# Designing a nanobody against a luciferase domain-containing protein

Target, a luciferase domain-containing protein from Streptosporangiaceae: MLSRWRPVRDDSNMAVRAHTSDRSTEGVANVAAQLVRWPDLALKRTRRGLGFRSGGREIVRMPGDHTAELLLTTAVIDRWARVLTDCRRVTPGRDAGWVTMTIEGKADADLFLSLVSVAIKVNQASR

Starting nanobody, numbered sequentially along its chain: QVQLQESGGGLVQPGGSLRLSCAASGTTVSSSAMGWYRQAPGKERELVASIFATGFKMYAESVEGRFTISRDNVKNTLYLQMNSLKPEDTAMYYCRDFDTDSWGQGTQVTVSS

A model of the two together, with the target as the first chain:
């Protein structure tokens, strides 16, 4: 399933760009600070770093200063596959339905926050 | 049940402008990840622009700077403002709700002299 993902950009027919050129560095700490305010998420500290739960299910993991993982589900990954692979910002995770993202700037942070908003909605039905 | 209805397509000269609308029911545009796709004859359907619930926007490189995605949460409507239109923009344009994987029926845009 995740084999359809291409983590390297070079897709000449679909070069989807983030609508921001801001080069500011906003690591995982800034993303976490924003997610703490979201009513649908509950922060949980684990031995592997910060995590966020939606309806009792962990959907965000932050194992490093610039690495975040997100449970999008396989269906959502399939819908977004061409867009996400063109950006080189999102790669398949080890677990089914999970993706990994490196967050090194405002555009990465904004995209990750946007993907979390999708993940919350798709994972709400599982409760 | 989600229903999406596109409108605003038509025939326009190169360099002209059009605004496409996608009226939604059964879903809330402000809380959904949504986008515009297009399909030219003999080609695959391609993503042109998307907007997330957060307001973050993404554009295909071929339309960046010329097209603007937006929404009106009161009217529950998604928009695509298309400026500086080129013959290569000729296609059927579709609205998609990514959260529910719903599609509209499309509206035709033809850029021709």
């Amino acid at each position: 399933m995740l084999s359809r993902w291409r983590p390297v950009r070079d897709d000449s027919n679909m070069a989807v760009r983030a609508h921001t050129s801001d080069r500011s560095t906003e690591g995982v700490a800034n993303v976490a600070a924003q997610l703490v305010r979201w009513p649908d998420l509950a922060l949980k500290r684990t031995r592997r770093g910060l995590g966020f739960r939606s309806g009792g299910r962990e959907i965000v993991r932050m194992p490093g200063d610039h690495t975040a993982e997100l449970l999008l589900t396989t269906a959502v990954i399939d819908r977004w596959a061409r867009v996400l692979t063109d950006c080189r910002r999102v790669t398949p995770g080890r677990d089914a339905g999970w993706v990994t993202m490196t967050i090194e700037g405002k555009a990465d942070a904004d995209l990750f926050l946007s993907l979390v908003s999708v993940a919350i909605k798709v994972n709400q039905a599982s409760r | 049940q989600v229903q999406l209805q596109e409108s605003g397509g038509g025939l326009v000269q190169p360099g002209g402008s059009l605004r496409l609308s996608c009226a939604a029911s059964g879903t809330t545009v402000s809380s959904s990840a949504m986008g515009w796709y297009r399909q030219a004859p003999g080609k695959e359907r391609e993503l042109v622009a998307s907007i997330f619930a957060t307001g973050f926007k993404m554009y295909a490189e071929s339309v960046e700077g010329r097209f603007t995605i937006s929404r009106d949460n009161v009217k529950n409507t998604l928009y695509l403002q298309m400026n500086s239109l080129k013959p290569e923009d000729t296609a059927m344009y579709y609205c998609r709700d990514f959260d529910t994987d719903s599609w509209g029926q499309g509206t035709q845009v033809t850029v021709s002299s």

All structures and effects described here come from computation, and none from experiment.

## CDR2 and the target helices

Does F52W compromise recognition of the target?

Prediction: yes, severely. The binder's F52, in CDR2, nestles among target W80, L111, S114, L115 and V118, a largely hydrophobic patch on the helices. With tryptophan, no reliable complex emerges. The larger ring may not fit this space.

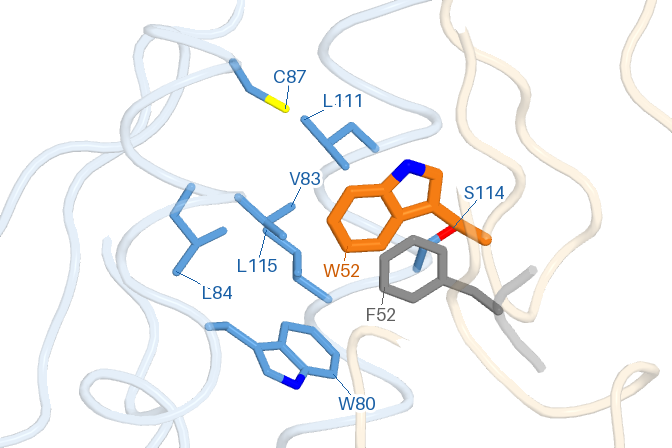
F52W near target W80, L111 and L115, with the old side chain gray, the new one orange and target residues blue. Here and below, any dashes link polar atoms that lie close in one sampled model; the text counts only contacts that most of the models share.

Hey, A53W: good idea or bad idea for binding?

Prediction: bad idea; binding drops sharply. The neighboring CDR2 alanine only grazes target S117, and the mutant has no dependable binding position. A light contact need not mean there is room for a bulky ring.

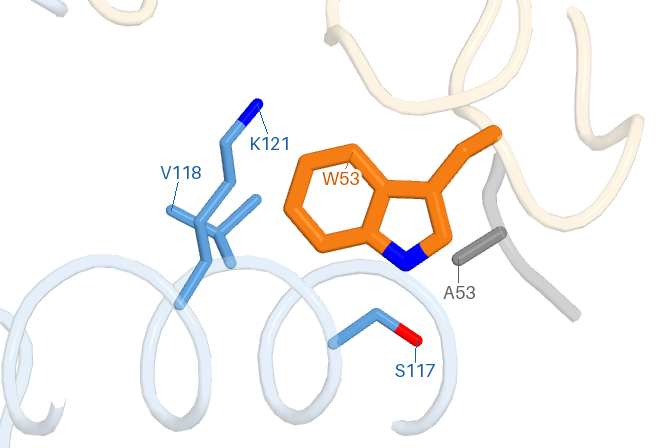
A53W near target S117, V118 and K121.

Does the binder bind the target better with F52L?

Prediction: no, far worse. Leucine keeps the position hydrophobic, yet this complex cannot be modelled with confidence either. Since both larger and smaller replacements fail, the patch around target W80 and L115 probably suits phenylalanine's particular size and flat shape.

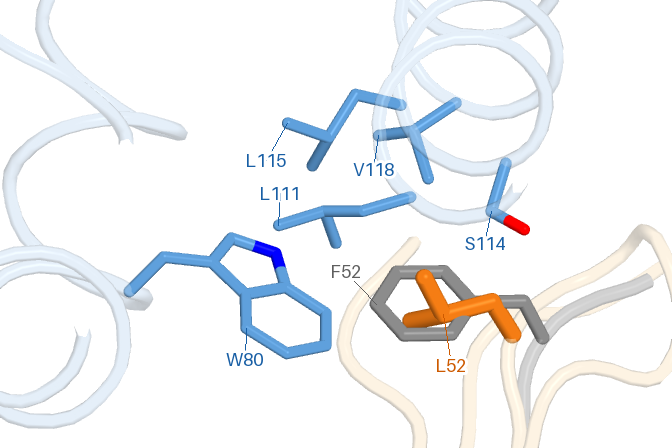
F52L, laid onto the earlier design's pose, among target W80, L111, L115 and V118.

## The target's N-terminal loop and W80

Does Y59W with F98L make this binder a better binder?

Prediction: yes, it does. In CDR2, Y59 has no lasting contact, whereas W59 reaches target V8. In CDR3, L98 keeps the phenylalanine's contact with target W80 and its backbone hydrogen bond to target R79. The new hydrophobic contact may help, but the two effects cannot be separated. This mutant becomes the running best.

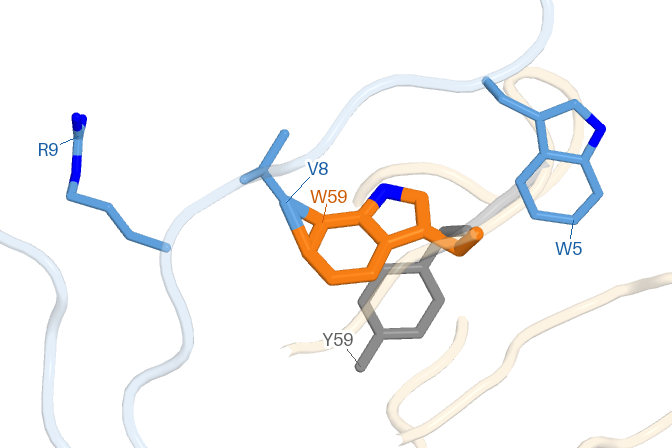
Y59W near target W5, V8 and R9, with the old binder laid onto the new pose.

Does F56L compromise recognition of the target?

Prediction: no, recognition improves. In CDR2, F56 lies against target P7, D110 and L111. Leucine gives up P7, keeps the others and adds target S114, while the binder's L98 now leans on target R79. A branched aliphatic chain may fit between loop and helix better than a ring. F56L joins the running best.

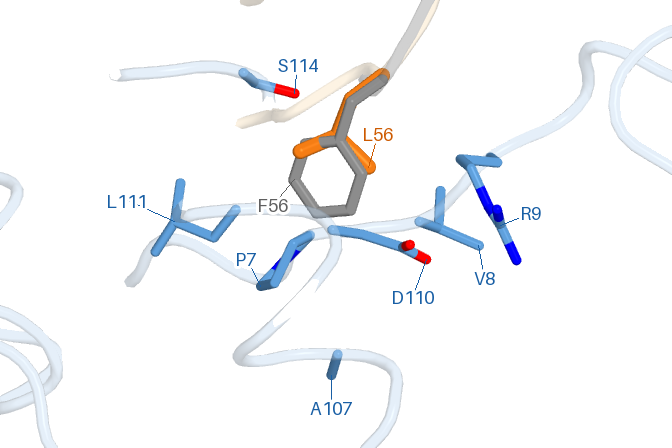
F56L near target P7, D110, L111 and S114.

Hey, S50Y: good idea or bad idea for binding?

Prediction: bad idea; binding falls steeply. The CDR2 serine merely brushes target W80. Tyrosine makes fuller contact there, but the binder's L98 loses its side-chain contact with target R79. The ring may crowd its neighbors, so an added contact is no guarantee of a gain.

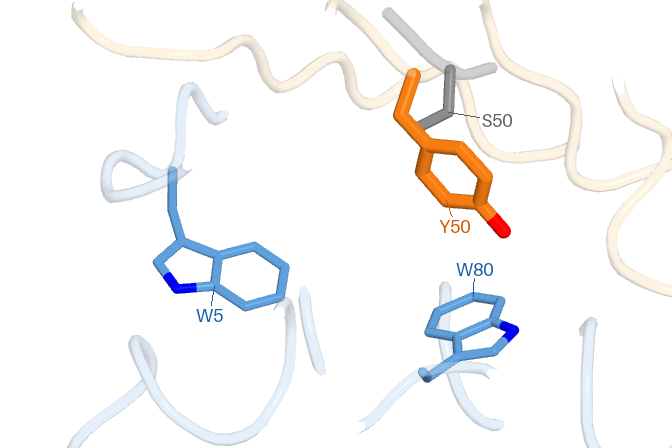
S50Y near target W5 and W80.

Does the binder bind the target better with L98I?

Prediction: yes, better. Both isomers touch target R79 and W80 and form the backbone hydrogen bond to R79. The gains appear elsewhere: the binder's S50 settles against target W80, and its L56 reaches target V8. Branching nearer the backbone may subtly reseat CDR3. The running best now carries L56, W59 and I98.

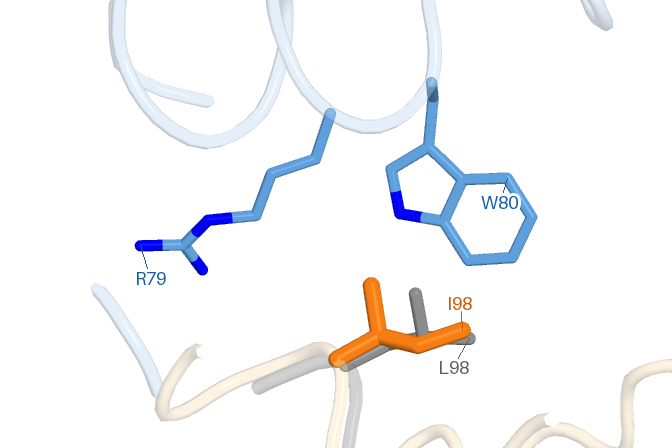
L98I beside target R79 and W80.

Does L56F with R96K make this binder a better binder?

Prediction: no, a much worse one. In the running best, L56 spans target V8, R9, D110, L111 and S114; phenylalanine retains only D110 and L111. In CDR3, R96 rests against target R79 despite their shared positive charge, while lysine hardly reaches it. The binder's I98 also loses side-chain contact with R79, and its D99 loses a backbone hydrogen bond there. The earlier advantage of leucine implicates L56F, but the share due to R96K is unknown.

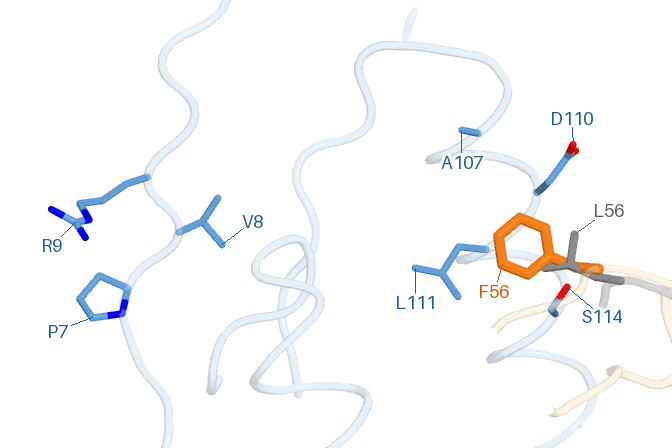
L56F near target V8, R9, D110, L111 and S114.

## Target V8, D10 and R79

Does K57I compromise recognition of the target?

Prediction: no, recognition is essentially unaffected. The CDR2 lysine forms a salt bridge with target D10 and a backbone-to-backbone hydrogen bond with target V8. Isoleucine trades these for nonpolar contact with V8, which may offset the loss. The running best keeps K57.

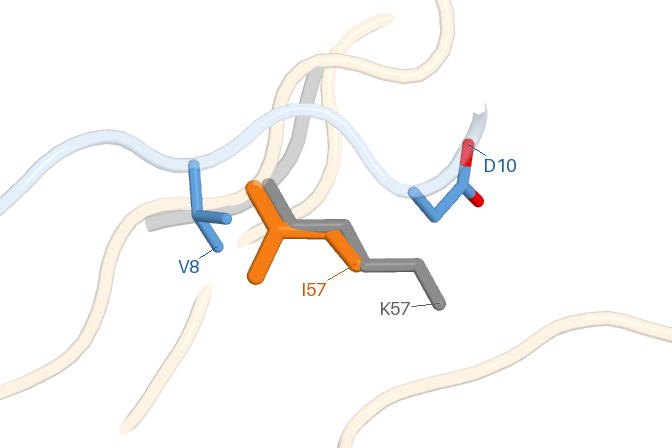
K57I beside target V8 and D10.

Hey, I98V: good idea or bad idea for binding?

Prediction: bad idea; binding drops. Valine keeps the same contacts with target R79 and W80, so these do not explain the decline. Being one carbon shorter, it may fill the space less completely.

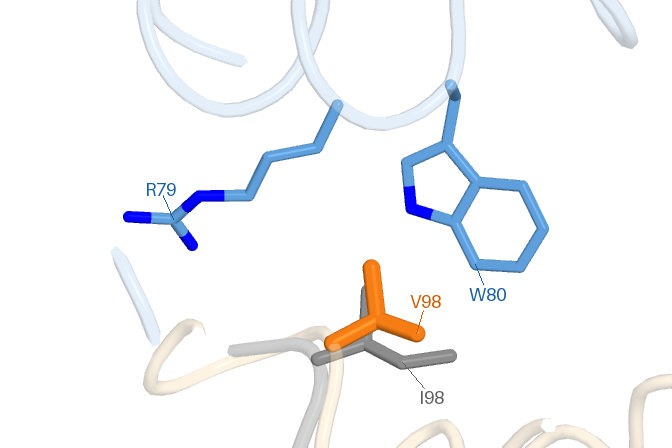
I98V beside target R79 and W80.

Does the binder bind the target better with L56Y and D99I?

Prediction: no, worse. Y56 keeps the helix contacts but exchanges target V8 and R9 for P7. In CDR3, I99 preserves the backbone bond to target R79 and extends from target K121 to V118 and V122, though it removes a negative charge beside that lysine. The binder's S31 and S32 lose their hydrogen bonds to K121, and A33 replaces S50 against target W80. Lost polar contacts may outweigh the hydrophobic gains; either substitution could be responsible.

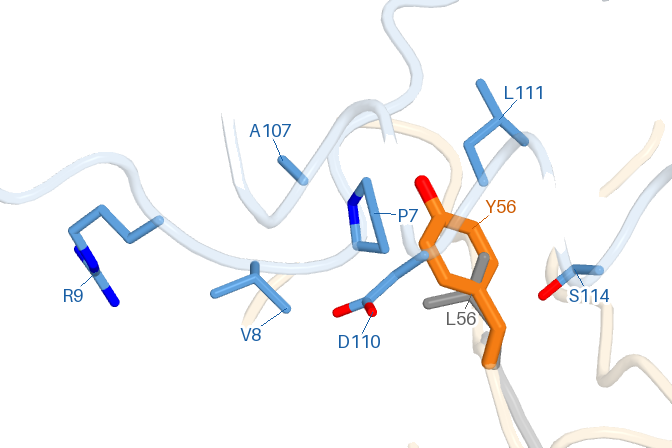
L56Y near target P7, V8, D110 and L111.

Does L56I with I98M make this binder a better binder?

Prediction: no, a far worse one. Of leucine's partners, I56 retains only target D110, while M98 keeps the contacts with target R79 and W80. In the binder's framework, L47 leaves target W5 and E61 loses its backbone bond to target R4, although E64 gains contact with target R6. The binder's D99 also loses its bond to R79. Poorer fit at position 56 is plausible, but neither substitution is tested alone.

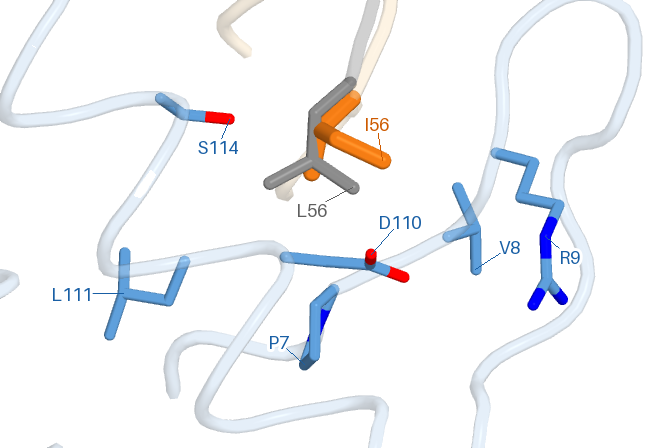
L56I near target V8, D110, L111 and S114.

Does I98F compromise recognition of the target?

Prediction: yes, badly. Restoring the original phenylalanine preserves the contacts with target R79 and W80, but the binder's L56 loses target V8. The ring may shift how the binder sits. With valine also falling short, this site seems to prefer a medium-sized aliphatic chain.

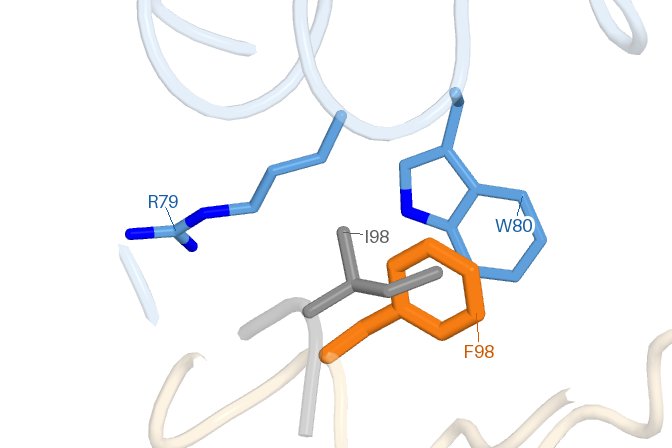
I98F beside target R79 and W80.

## The helix bearing target S114 and K121

Hey, S31D with D97E: good idea or bad idea for binding?

Prediction: bad idea; binding drops a long way. In CDR1, S31 forms a backbone hydrogen bond with target K121, which D31 only skims. In CDR3, D97 has no stable contact, while the longer E97 forms a salt bridge with K121. Meanwhile, the binder's S50, L56 and E61 lose interactions with target W80, V8 and R4, respectively. The pair may gain its salt bridge at the expense of overall fit.

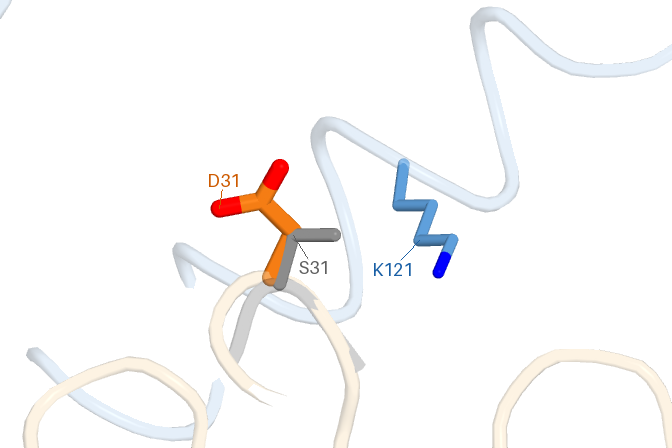
S31D beside target K121.

Does the binder bind the target better with T54D and I98V?

Prediction: no, far worse. In the running best, T54 of CDR2 sits against target S114 and hydrogen-bonds to it, while I98 meets target R79 and W80. The mutant yields no trustworthy complex. I98V alone is milder, so T54D probably adds damage, perhaps by placing a charge in a close-fitting site.

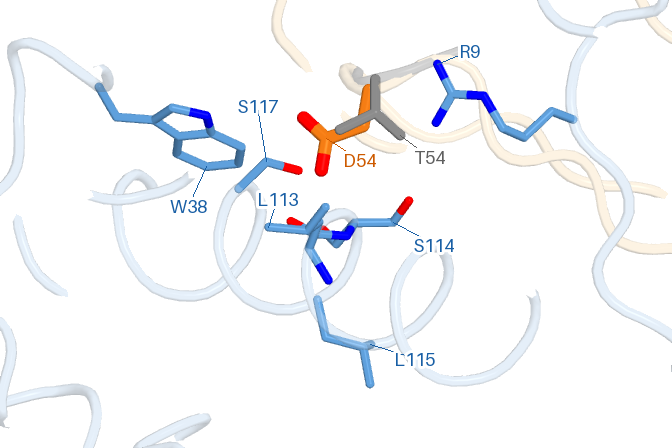
T54D, laid onto the earlier design's pose, near target L113, S114 and S117.

Does L56A make this binder a better binder?

Prediction: no, a much worse one. Leucine bridges the target's loop and helix, whereas alanine only faintly contacts target V8, D110 and S114. The binder's E64 also loses its salt bridge with target R6. A methyl group is probably too small to fill the gap.

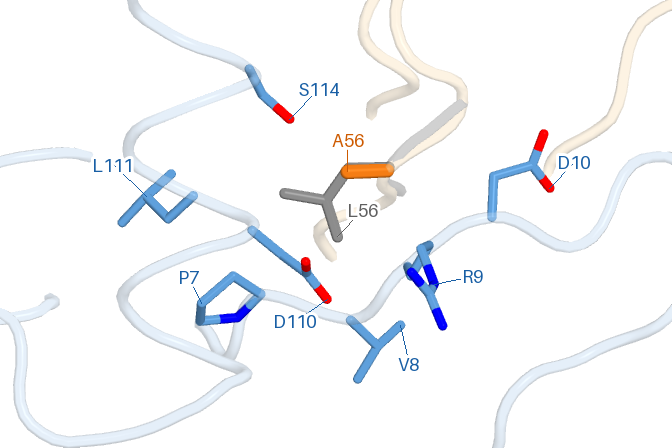
L56A near target V8, D110, L111 and S114.

Does S31F with T54L compromise recognition of the target?

Prediction: yes, severely. The binder's S31 and T54 hydrogen-bond to target K121 and S114, respectively, and with both replaced, no reliable arrangement is found. Leucine has no hydroxyl to offer S114, and either larger side chain could crowd the helix.

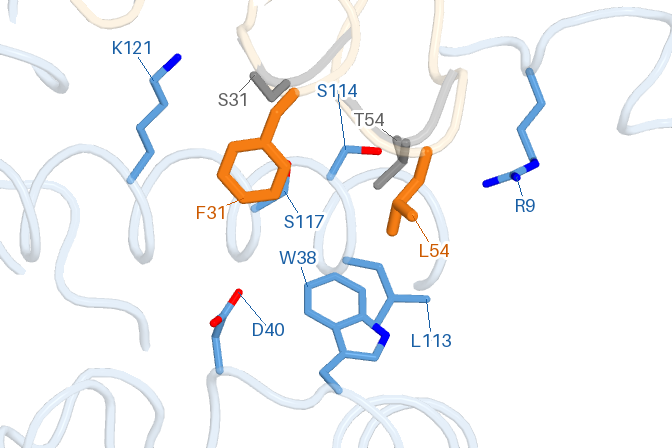
T54L and S31F, laid onto the earlier design's pose, near target S114, S117 and K121.

## What this target wants

The overall best carries F56L, Y59W and F98I, and is predicted to bind far better than the starting nanobody.

Final sequence: QVQLQESGGGLVQPGGSLRLSCAASGTTVSSSAMGWYRQAPGKERELVASIFATGLKMWAESVEGRFTISRDNVKNTLYLQMNSLKPEDTAMYYCRDIDTDSWGQGTQVTVSS

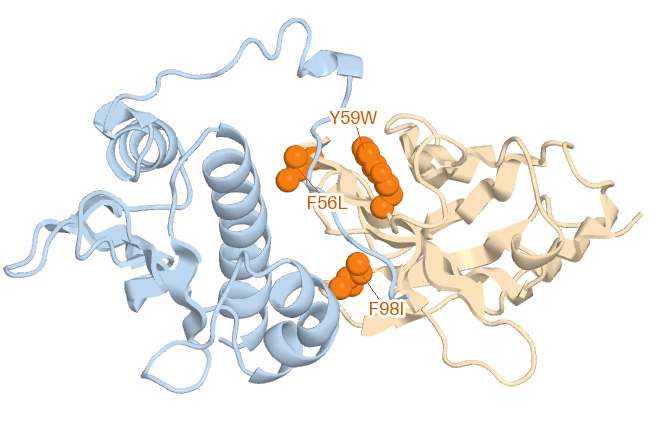
The whole final complex, with the target pale blue, the binder pale orange and the side chains that differ from the start as orange spheres.

The predictions favor closely fitted hydrophobic side chains on the binder: phenylalanine at 52 in the patch around target W80 and L115, leucine at 56 between the N-terminal loop and the helix, and isoleucine at 98 against target R79 and W80. Tryptophan at 59 adds contact with target V8, though its own contribution is not isolated.

They also favor keeping small residues at binder positions 50 and 53 and, less certainly, the hydrogen bonds from T54 to target S114 and from S31 and S32 to target K121. The binder's L47, E61 and E64 contact the N-terminal loop in the model but are untested. Position 57 accepts either lysine or isoleucine.

The predictions argue against bulky rings at 50 or 53, tryptophan or leucine at 52, and either a ring or too short a side chain at 56 or 98. A new contact or salt bridge is not expected to pay off if it unsettles the rest of the interface.